# Editing a nanobody against a bacterial DUF5615 protein

The target is a bacterial DUF5615 domain-containing protein, possibly just one domain of it.

Target sequence: MKLLLDQNLSHKLIAILESEYPGSRHVRDLQLSRADDDTVWDFAAKNGFAIVSKDADFLNRSLLKWHPPKVIQLCLGNCTTSRIREVLLKERDAIDDFFSRPEESVLILE

The binder is a 112-residue nanobody, numbered sequentially rather than by an antibody scheme.

Starting binder: EVQLVESGGGLVQAGGSLRLSCVASGITLGDGFVAWYRQPPGNERDWVATIYDKYIDYADSVKGRFTVSRDNAKNTLYLQMNSLEPEDTATYYCWDFAHEIWGQGTLVTVSS

Here is the predicted structure of the unmutated complex.
């Protein structure tokens, strides 16, 4: 299962997440940092990514369009990259379960 | 057999223009994610331009001078390079995201 990290997350997370989420990418590393949300959404759907974001933009889009792609919404407040890393690694089983459930389009992590 | 083949490189004086082509075989480029990169002599490969569906973006160093385009009937990606500078001297490669393949490269040399 592959993650596509939104612009507001550190691209350095990719190296840390490689063993748990192989094939994951950051929009910066794909030169999609300046792309609009529709382009990022379509890219994620066509290439088998789930979008990880801190902003509600992709959450709201998921409510209107459903999956694919699935969305992981981080609701961690004003947090460090280290905190985001901890949550994504700690919640691995919850994320795996989420991906196996076709009736769920968004997972909120706090 | 999936292959990307670049052509159109050569020697040009500063201020000149070149058009590079990248022809795909074994795959259809379509609206897919494809890009141009370049590798200056003795340096790492640098991103130049990306096209994905209607989305196009350029490295800041080439904006306004280079234009990427795609001709799906010919299964070909183009890079029009205008106002060339000696710093544009490099081997230029095309890259396809879906298949993670590179072309062989075409050398562009810009003389002062």
């Amino acid at each position: 299962m592959k993650l596509l990290l939104d612009q507001n997350l550190s691209h350095k997370l990719i190296a840390i997440l490689e063993s748990e989420y192989p094939g994951s990418r950051h929009v910066r590393d794909l030169q999609l940092s300046r792309a609009d949300d529709d382009t990022v959404w379509d890219f994620a759907a066509k290439n088998g990514f789930a979008i990880v974001s801190k902003d509600a933009d992709f959450l709201n889009r998921s409510l209107l369009k459903w999956h694919p792609p699935k969305v992981i919404q981080l609701c961690l407040g004003n947090c460090t990259t280290s905190r985001i890393r901890e949550v994504l690694l700690k919640e691995r089983d919850a994320i795996d379960d989420f991906f196996s459930r076709p009736e769920e389009s968004v997972l909120i992590l706090e | 057999e999936v292959q990307l083949v670049e052509s159109g490189g050569g020697l040009v004086q500063a201020g000149g223009s070149l058009r590079l082509s990248c022809v795909a075989s074994g795959i259809t480029l379509g609206d897919g994610f494809v890009a141009w990169y370049r590798q200056p002599p003795g340096n790492e490969r640098d991103w130049v331009a990306t096209i994905y569906d209607k989305y196009i973006d350029y490295a800041d160093s080439v904006k306004g001078r280079f234009t990427v385009s795609r001709d799906n009937a010919k299964n070909t990606l183009y890079l029009q390079m205008n106002s060339l500078e000696p710093e544009d001297t490099a081997t230029y490669y095309c890259w396809d995201f879906a298949h993670e393949i590179w072309g062989q490269g075409t050398l562009v040399t810009v003389s002062s």

The target's site combines helix residues L30, T39, D42, F43, K46 and N47 with loop residues R25, Q31, L32, R34, A35 and F49. All structures and binding effects here, however plausible, are computed rather than measured. Each step edits the running best, initially the starting binder.

## Step 1: Y55E

Q: Which way does Y55E, in CDR2, move predicted binding?

A: Sharply downward. The binder's Y55 hydrogen-bonds to the backbone of target Q31 and lies against L32, R34, A35 and T39. With glutamate, the binder cannot be placed reliably. A small charged group probably cannot replace a ring on this partly greasy patch. The edit is dropped.

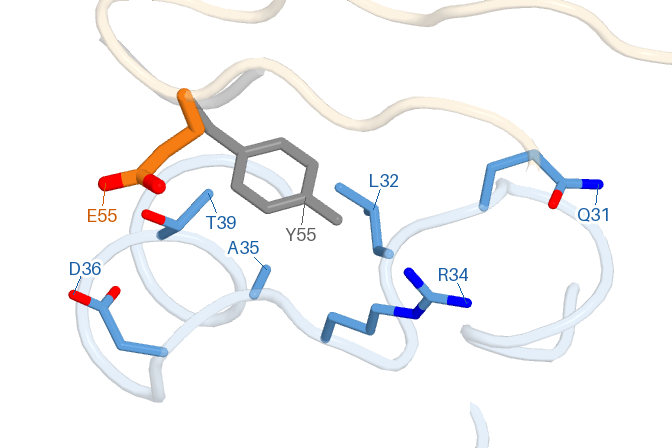
Y55E laid onto the earlier pose near target Q31, L32, R34, A35 and T39, with the old side chain gray, the new one orange and target residues blue. Throughout, dashed lines are the polar contacts of just the one model drawn; only those that persist from model to model count as bonds in the text.

## Step 2: D57M

Q: Is D57M, in CDR2, predicted to bind more tightly or more loosely than the running best?

A: More loosely. Aspartate forms a salt bridge with target R34, whereas methionine rests against Q31 and R34. The binder's D60 also loses its bridge to R34. A greasy side chain may be a poor match for these polar neighbours. D57 stays.

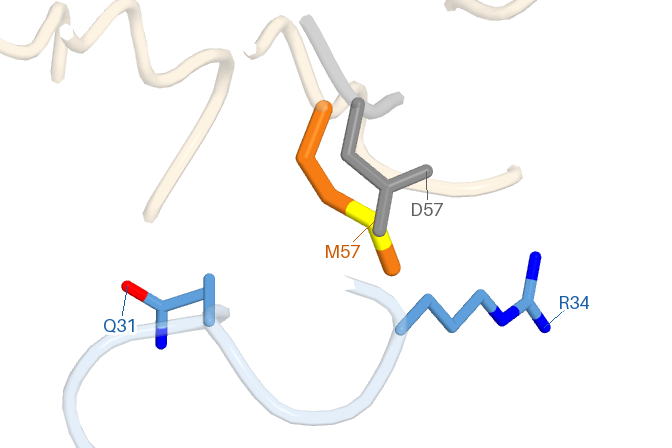
D57M beside target Q31 and R34.

## Step 3: Y52I

Q: Is Y52I, in CDR2, a predicted upgrade?

A: No, a downgrade. Tyrosine covers target T39 and F43 and hydrogen-bonds to D42, while isoleucine meets L32 and F43. The binder's F33 loses target L32, and its Y55 loses the bond to Q31. A new salt bridge from binder E100 to target R25 does not compensate. A branched side chain seems to fit this helix face less well than a flat ring, and the edit is dropped.

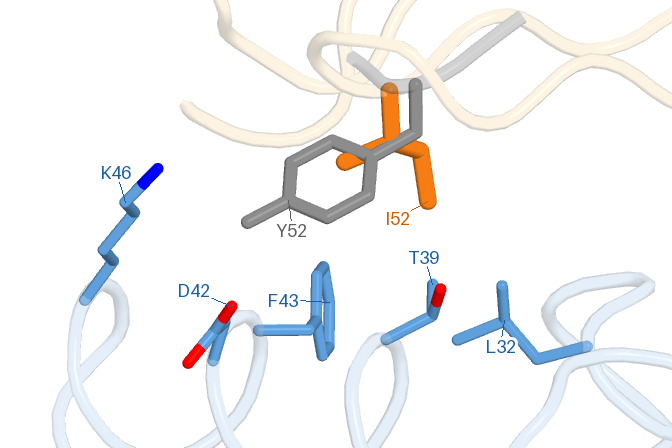
Y52I with target L32, T39, D42, F43 and K46.

## Step 4: Y52F

Q: Does Y52F gain or lose predicted affinity?

A: It gains. Removing the hydroxyl ends the hydrogen bond to target D42, but the ring now lies along T39, D42, F43 and K46. Broad contact with the helix appears to be worth more than that bond. Y52F enters the running best.

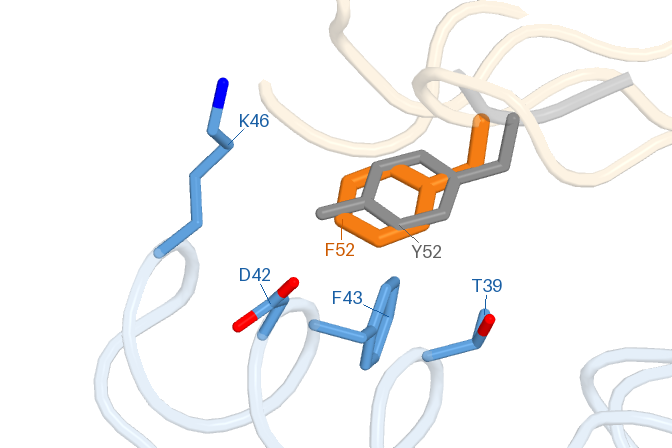
Y52F against target T39, D42, F43 and K46.

## Step 5: Y55F

Q: In which direction does Y55F shift modelled binding?

A: Neither up nor down. Phenylalanine gives up the hydrogen bond to the backbone of target Q31, keeps L32, A35 and T39, and adds R34, against which the binder's D57 now also packs. The ring, more than its hydroxyl, seems to be what counts. Y55 is retained.

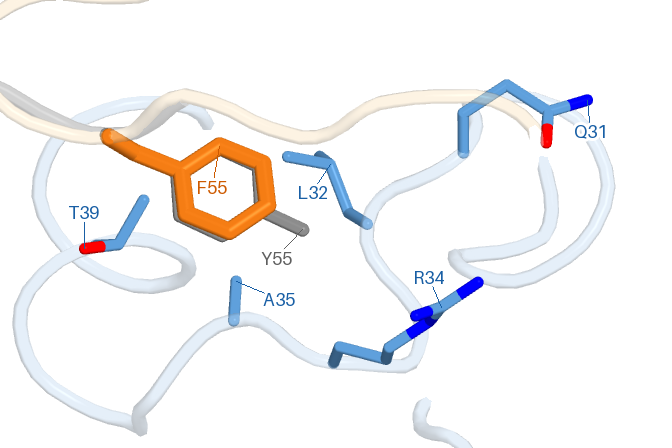
Y55F among target Q31, L32, R34, A35 and T39.

## Step 6: Y58F

Q: Is the expected grip tighter or looser with Y58F, in CDR2?

A: About the same. The binder's Y58 hydrogen-bonds to target R34 through its backbone, while F58 only grazes that residue. Neither the hydroxyl nor this bond appears essential. The running best is unchanged.

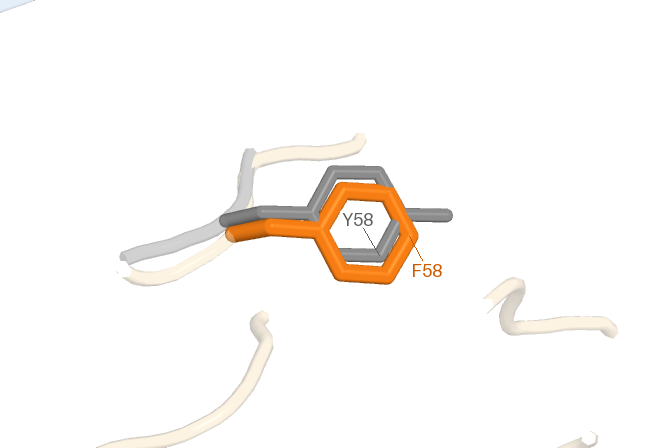
Y58F, with no target residue close enough to draw.

## Step 7: E100D

Q: Does E100D, in CDR3, come out as a computed upgrade?

A: More of a sidegrade. Glutamate just brushes target R25, and the shorter aspartate makes no lasting contact. There is probably little to lose at this edge of the interface. E100 stays.

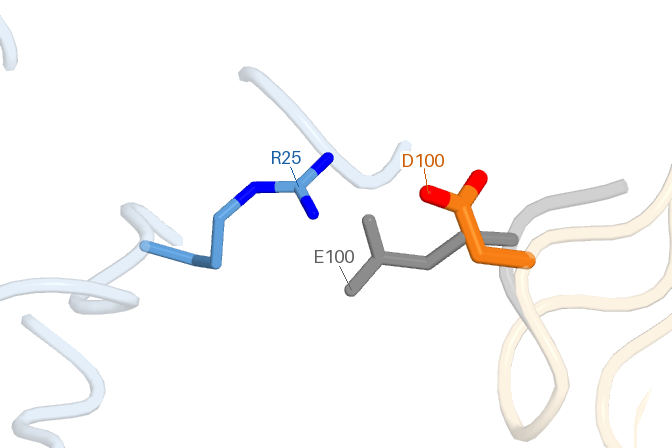
E100D near target R25.

## Step 8: Y55G

Q: Is Y55G expected to gain or lose affinity?

A: It loses a great deal. Glycine removes the side chain that bonds to target Q31 and covers L32, A35 and T39, and no dependable pose emerges. Since phenylalanine is tolerated, the missing ring is the likely cause, perhaps along with a floppier backbone. The edit is dropped.

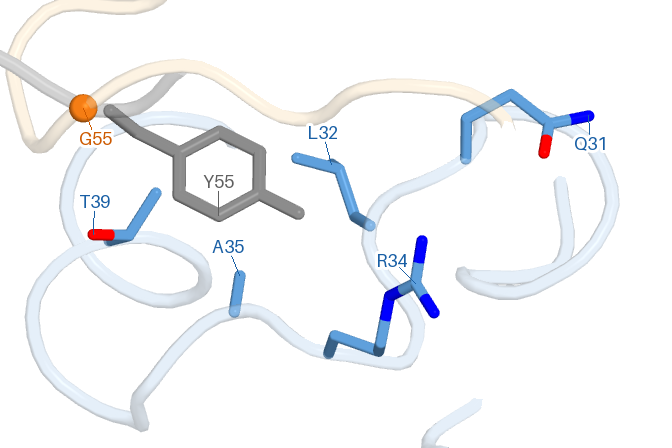
Y55G laid onto the earlier pose, with target Q31, L32, R34, A35 and T39.

## Step 9: D57Q

Q: What does D57Q do to predicted binding?

A: It improves it. Glutamine trades the salt bridge with target R34 for glancing contact with Q31 and R34. The binder also loses D60's salt bridge and Y58's backbone bond to R34, and D31's salt bridge to target K46. These contacts do not explain the gain. A neutral, polar side chain may simply suit the spot better than aspartate or methionine. D57Q joins Y52F in the running best.

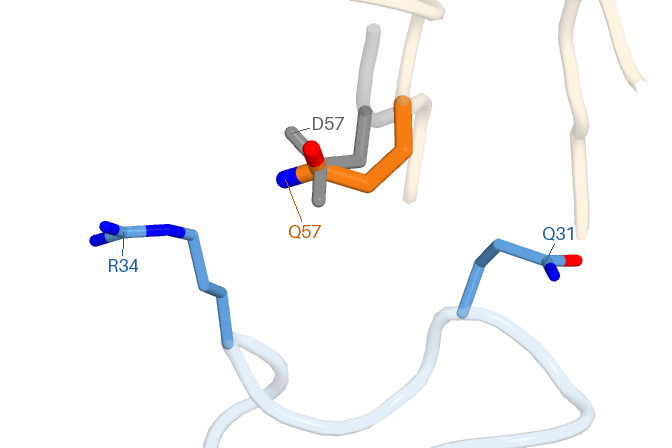
D57Q beside target Q31 and R34.

## Step 10: D31Y

Q: Does D31Y, in CDR1, tighten or loosen modelled binding?

A: It loosens it. The binder's aspartate only skims target K46, and tyrosine finds no stable partner. So faint a contact hardly explains the loss, though a longer-range attraction to the lysine may help. D31 stays.

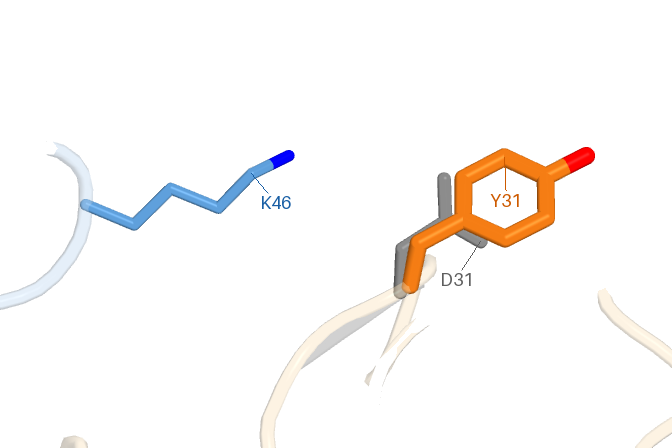
D31Y near target K46.

## Step 11: F97V

Q: Is F97V, in CDR3, an upgrade in the prediction?

A: No, a downgrade. Phenylalanine reaches target R25, L30, F43, N47 and F49, but valine touches only F43. The binder's W95 picks up target R25, and its D53 no longer sits near the like-charged target D42, yet neither makes up the difference. Valine is probably too small for this largely hydrophobic patch. F97 stays.

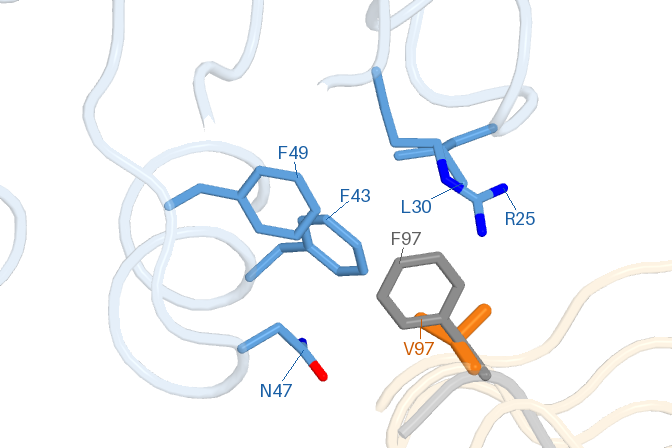
F97V with target R25, L30, F43, N47 and F49.

## Step 12: F33Q

Q: Does computed affinity rise or fall with F33Q, in CDR1?

A: It falls. Phenylalanine nestles against target L30, L32 and F43. Glutamine keeps F43 and hydrogen-bonds to the backbone of L30, but no longer packs against either leucine. The new bond apparently cannot repay the lost hydrophobic contact. The edit is dropped.

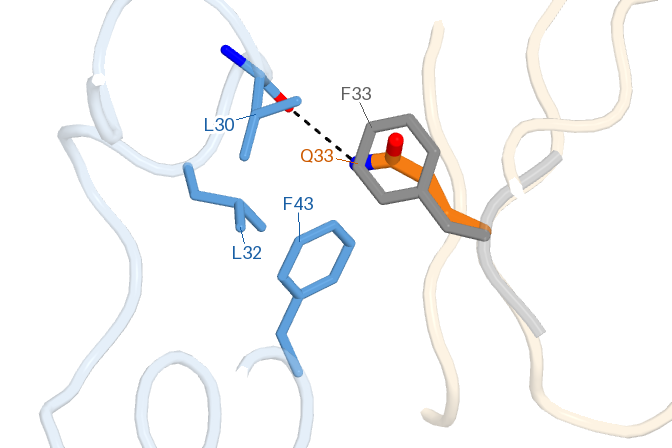
F33Q with target L30, L32 and F43.

## Step 13: F52H

Q: Which way does predicted binding go with F52H?

A: Steeply down. The binder's F52 spans target T39, D42, F43 and K46, and with histidine the complex has no trustworthy pose. Being aromatic is seemingly not enough, as this ring is smaller and more polar than phenylalanine's or tyrosine's. F52 stays.

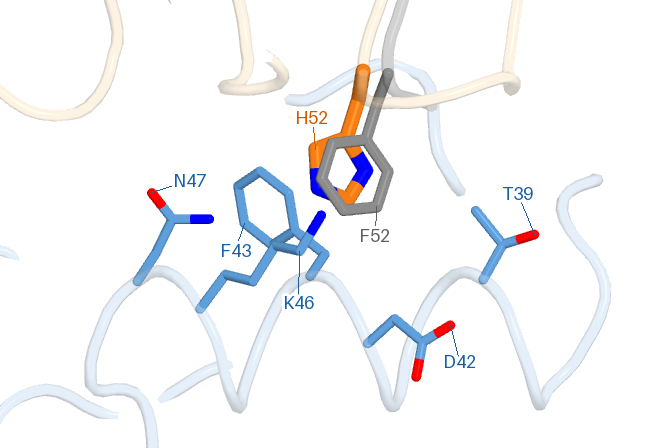
F52H with target T39, D42, F43, K46 and N47.

## Step 14: F33Y

Q: Is F33Y modelled as binding more tightly or more loosely?

A: More tightly. Tyrosine preserves the ring's contacts with target L30, L32 and F43 and adds a hydrogen bond to the backbone of L30. Glutamine also reaches that backbone, so the bond seems to pay off when the packing survives. F33Y joins Y52F and D57Q in the running best.

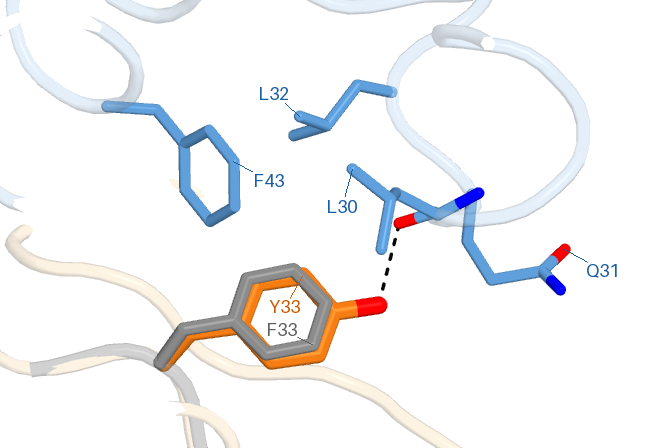
F33Y with target L30, Q31, L32 and F43.

## Step 15: Y55R

Q: Is Y55R predicted to be an upgrade?

A: No, a large downgrade. Arginine touches and hydrogen-bonds to target T39 but gives up tyrosine's contacts with L32 and A35 and its bond to Q31. The binder's Y33 also loses target L32, although its D53 escapes the like charge of target D42. A flexible, charged chain seems a poor substitute for the ring. Y55 stays.

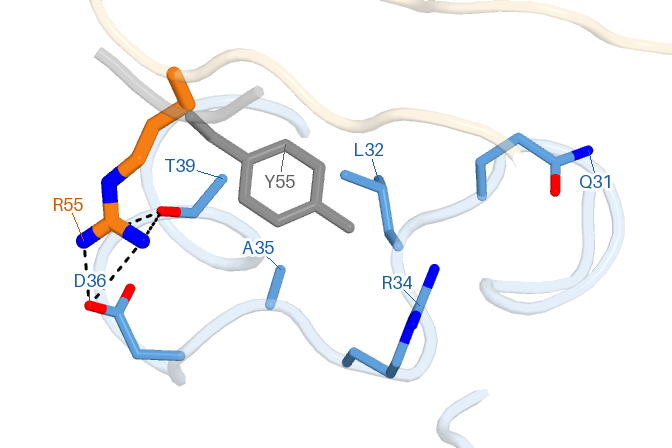
Y55R among target Q31, L32, R34, A35, D36 and T39.

## Step 16: F97E

Q: Does F97E gain or lose expected affinity?

A: It loses. Glutamate forms a salt bridge with target R25 and keeps F43, but abandons the ring's contacts with L30, N47 and F49. The binder's D53 again moves clear of target D42. As with valine, lost coverage probably outweighs the gains, and the edit is dropped.

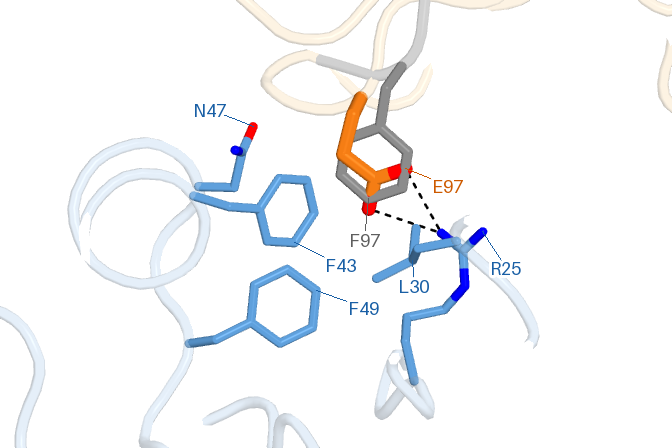
F97E with target R25, L30, F43, N47 and F49.

## The design with F33Y, Y52F and D57Q

The best design overall carries these three edits. It is predicted to bind far better than the starting binder, with a confidently modelled interface.

Final binder: EVQLVESGGGLVQAGGSLRLSCVASGITLGDGYVAWYRQPPGNERDWVATIFDKYIQYADSVKGRFTVSRDNAKNTLYLQMNSLEPEDTATYYCWDFAHEIWGQGTLVTVSS

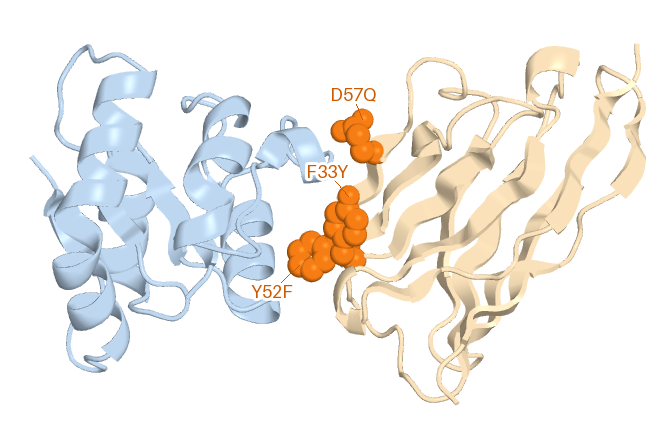
The whole final complex, with the target pale blue, the binder pale orange and the side chains that differ from the start as orange spheres.

## What this target wants

The predictions favor four aromatic binder residues over the surface around target L30, L32, T39 and F43. Position 33 does best as tyrosine, which both packs and bonds to the target's backbone. Position 52 prefers phenylalanine along the helix, ahead of tyrosine, isoleucine and histidine. Position 55 is especially sensitive: tyrosine or phenylalanine serves, while glutamate, glycine and arginine each bring a large predicted loss. Position 97 favors phenylalanine, reaching target L30, F43, N47 and F49.

Beside target R34, the predictions favor neutral, polar glutamine at binder position 57. Aspartate is preferred to tyrosine at binder position 31, while 58 and 100 tolerate the conservative swaps tried. Above all, they argue against trading a well-packed ring for a smaller or charged side chain, even one that brings a new hydrogen bond or salt bridge.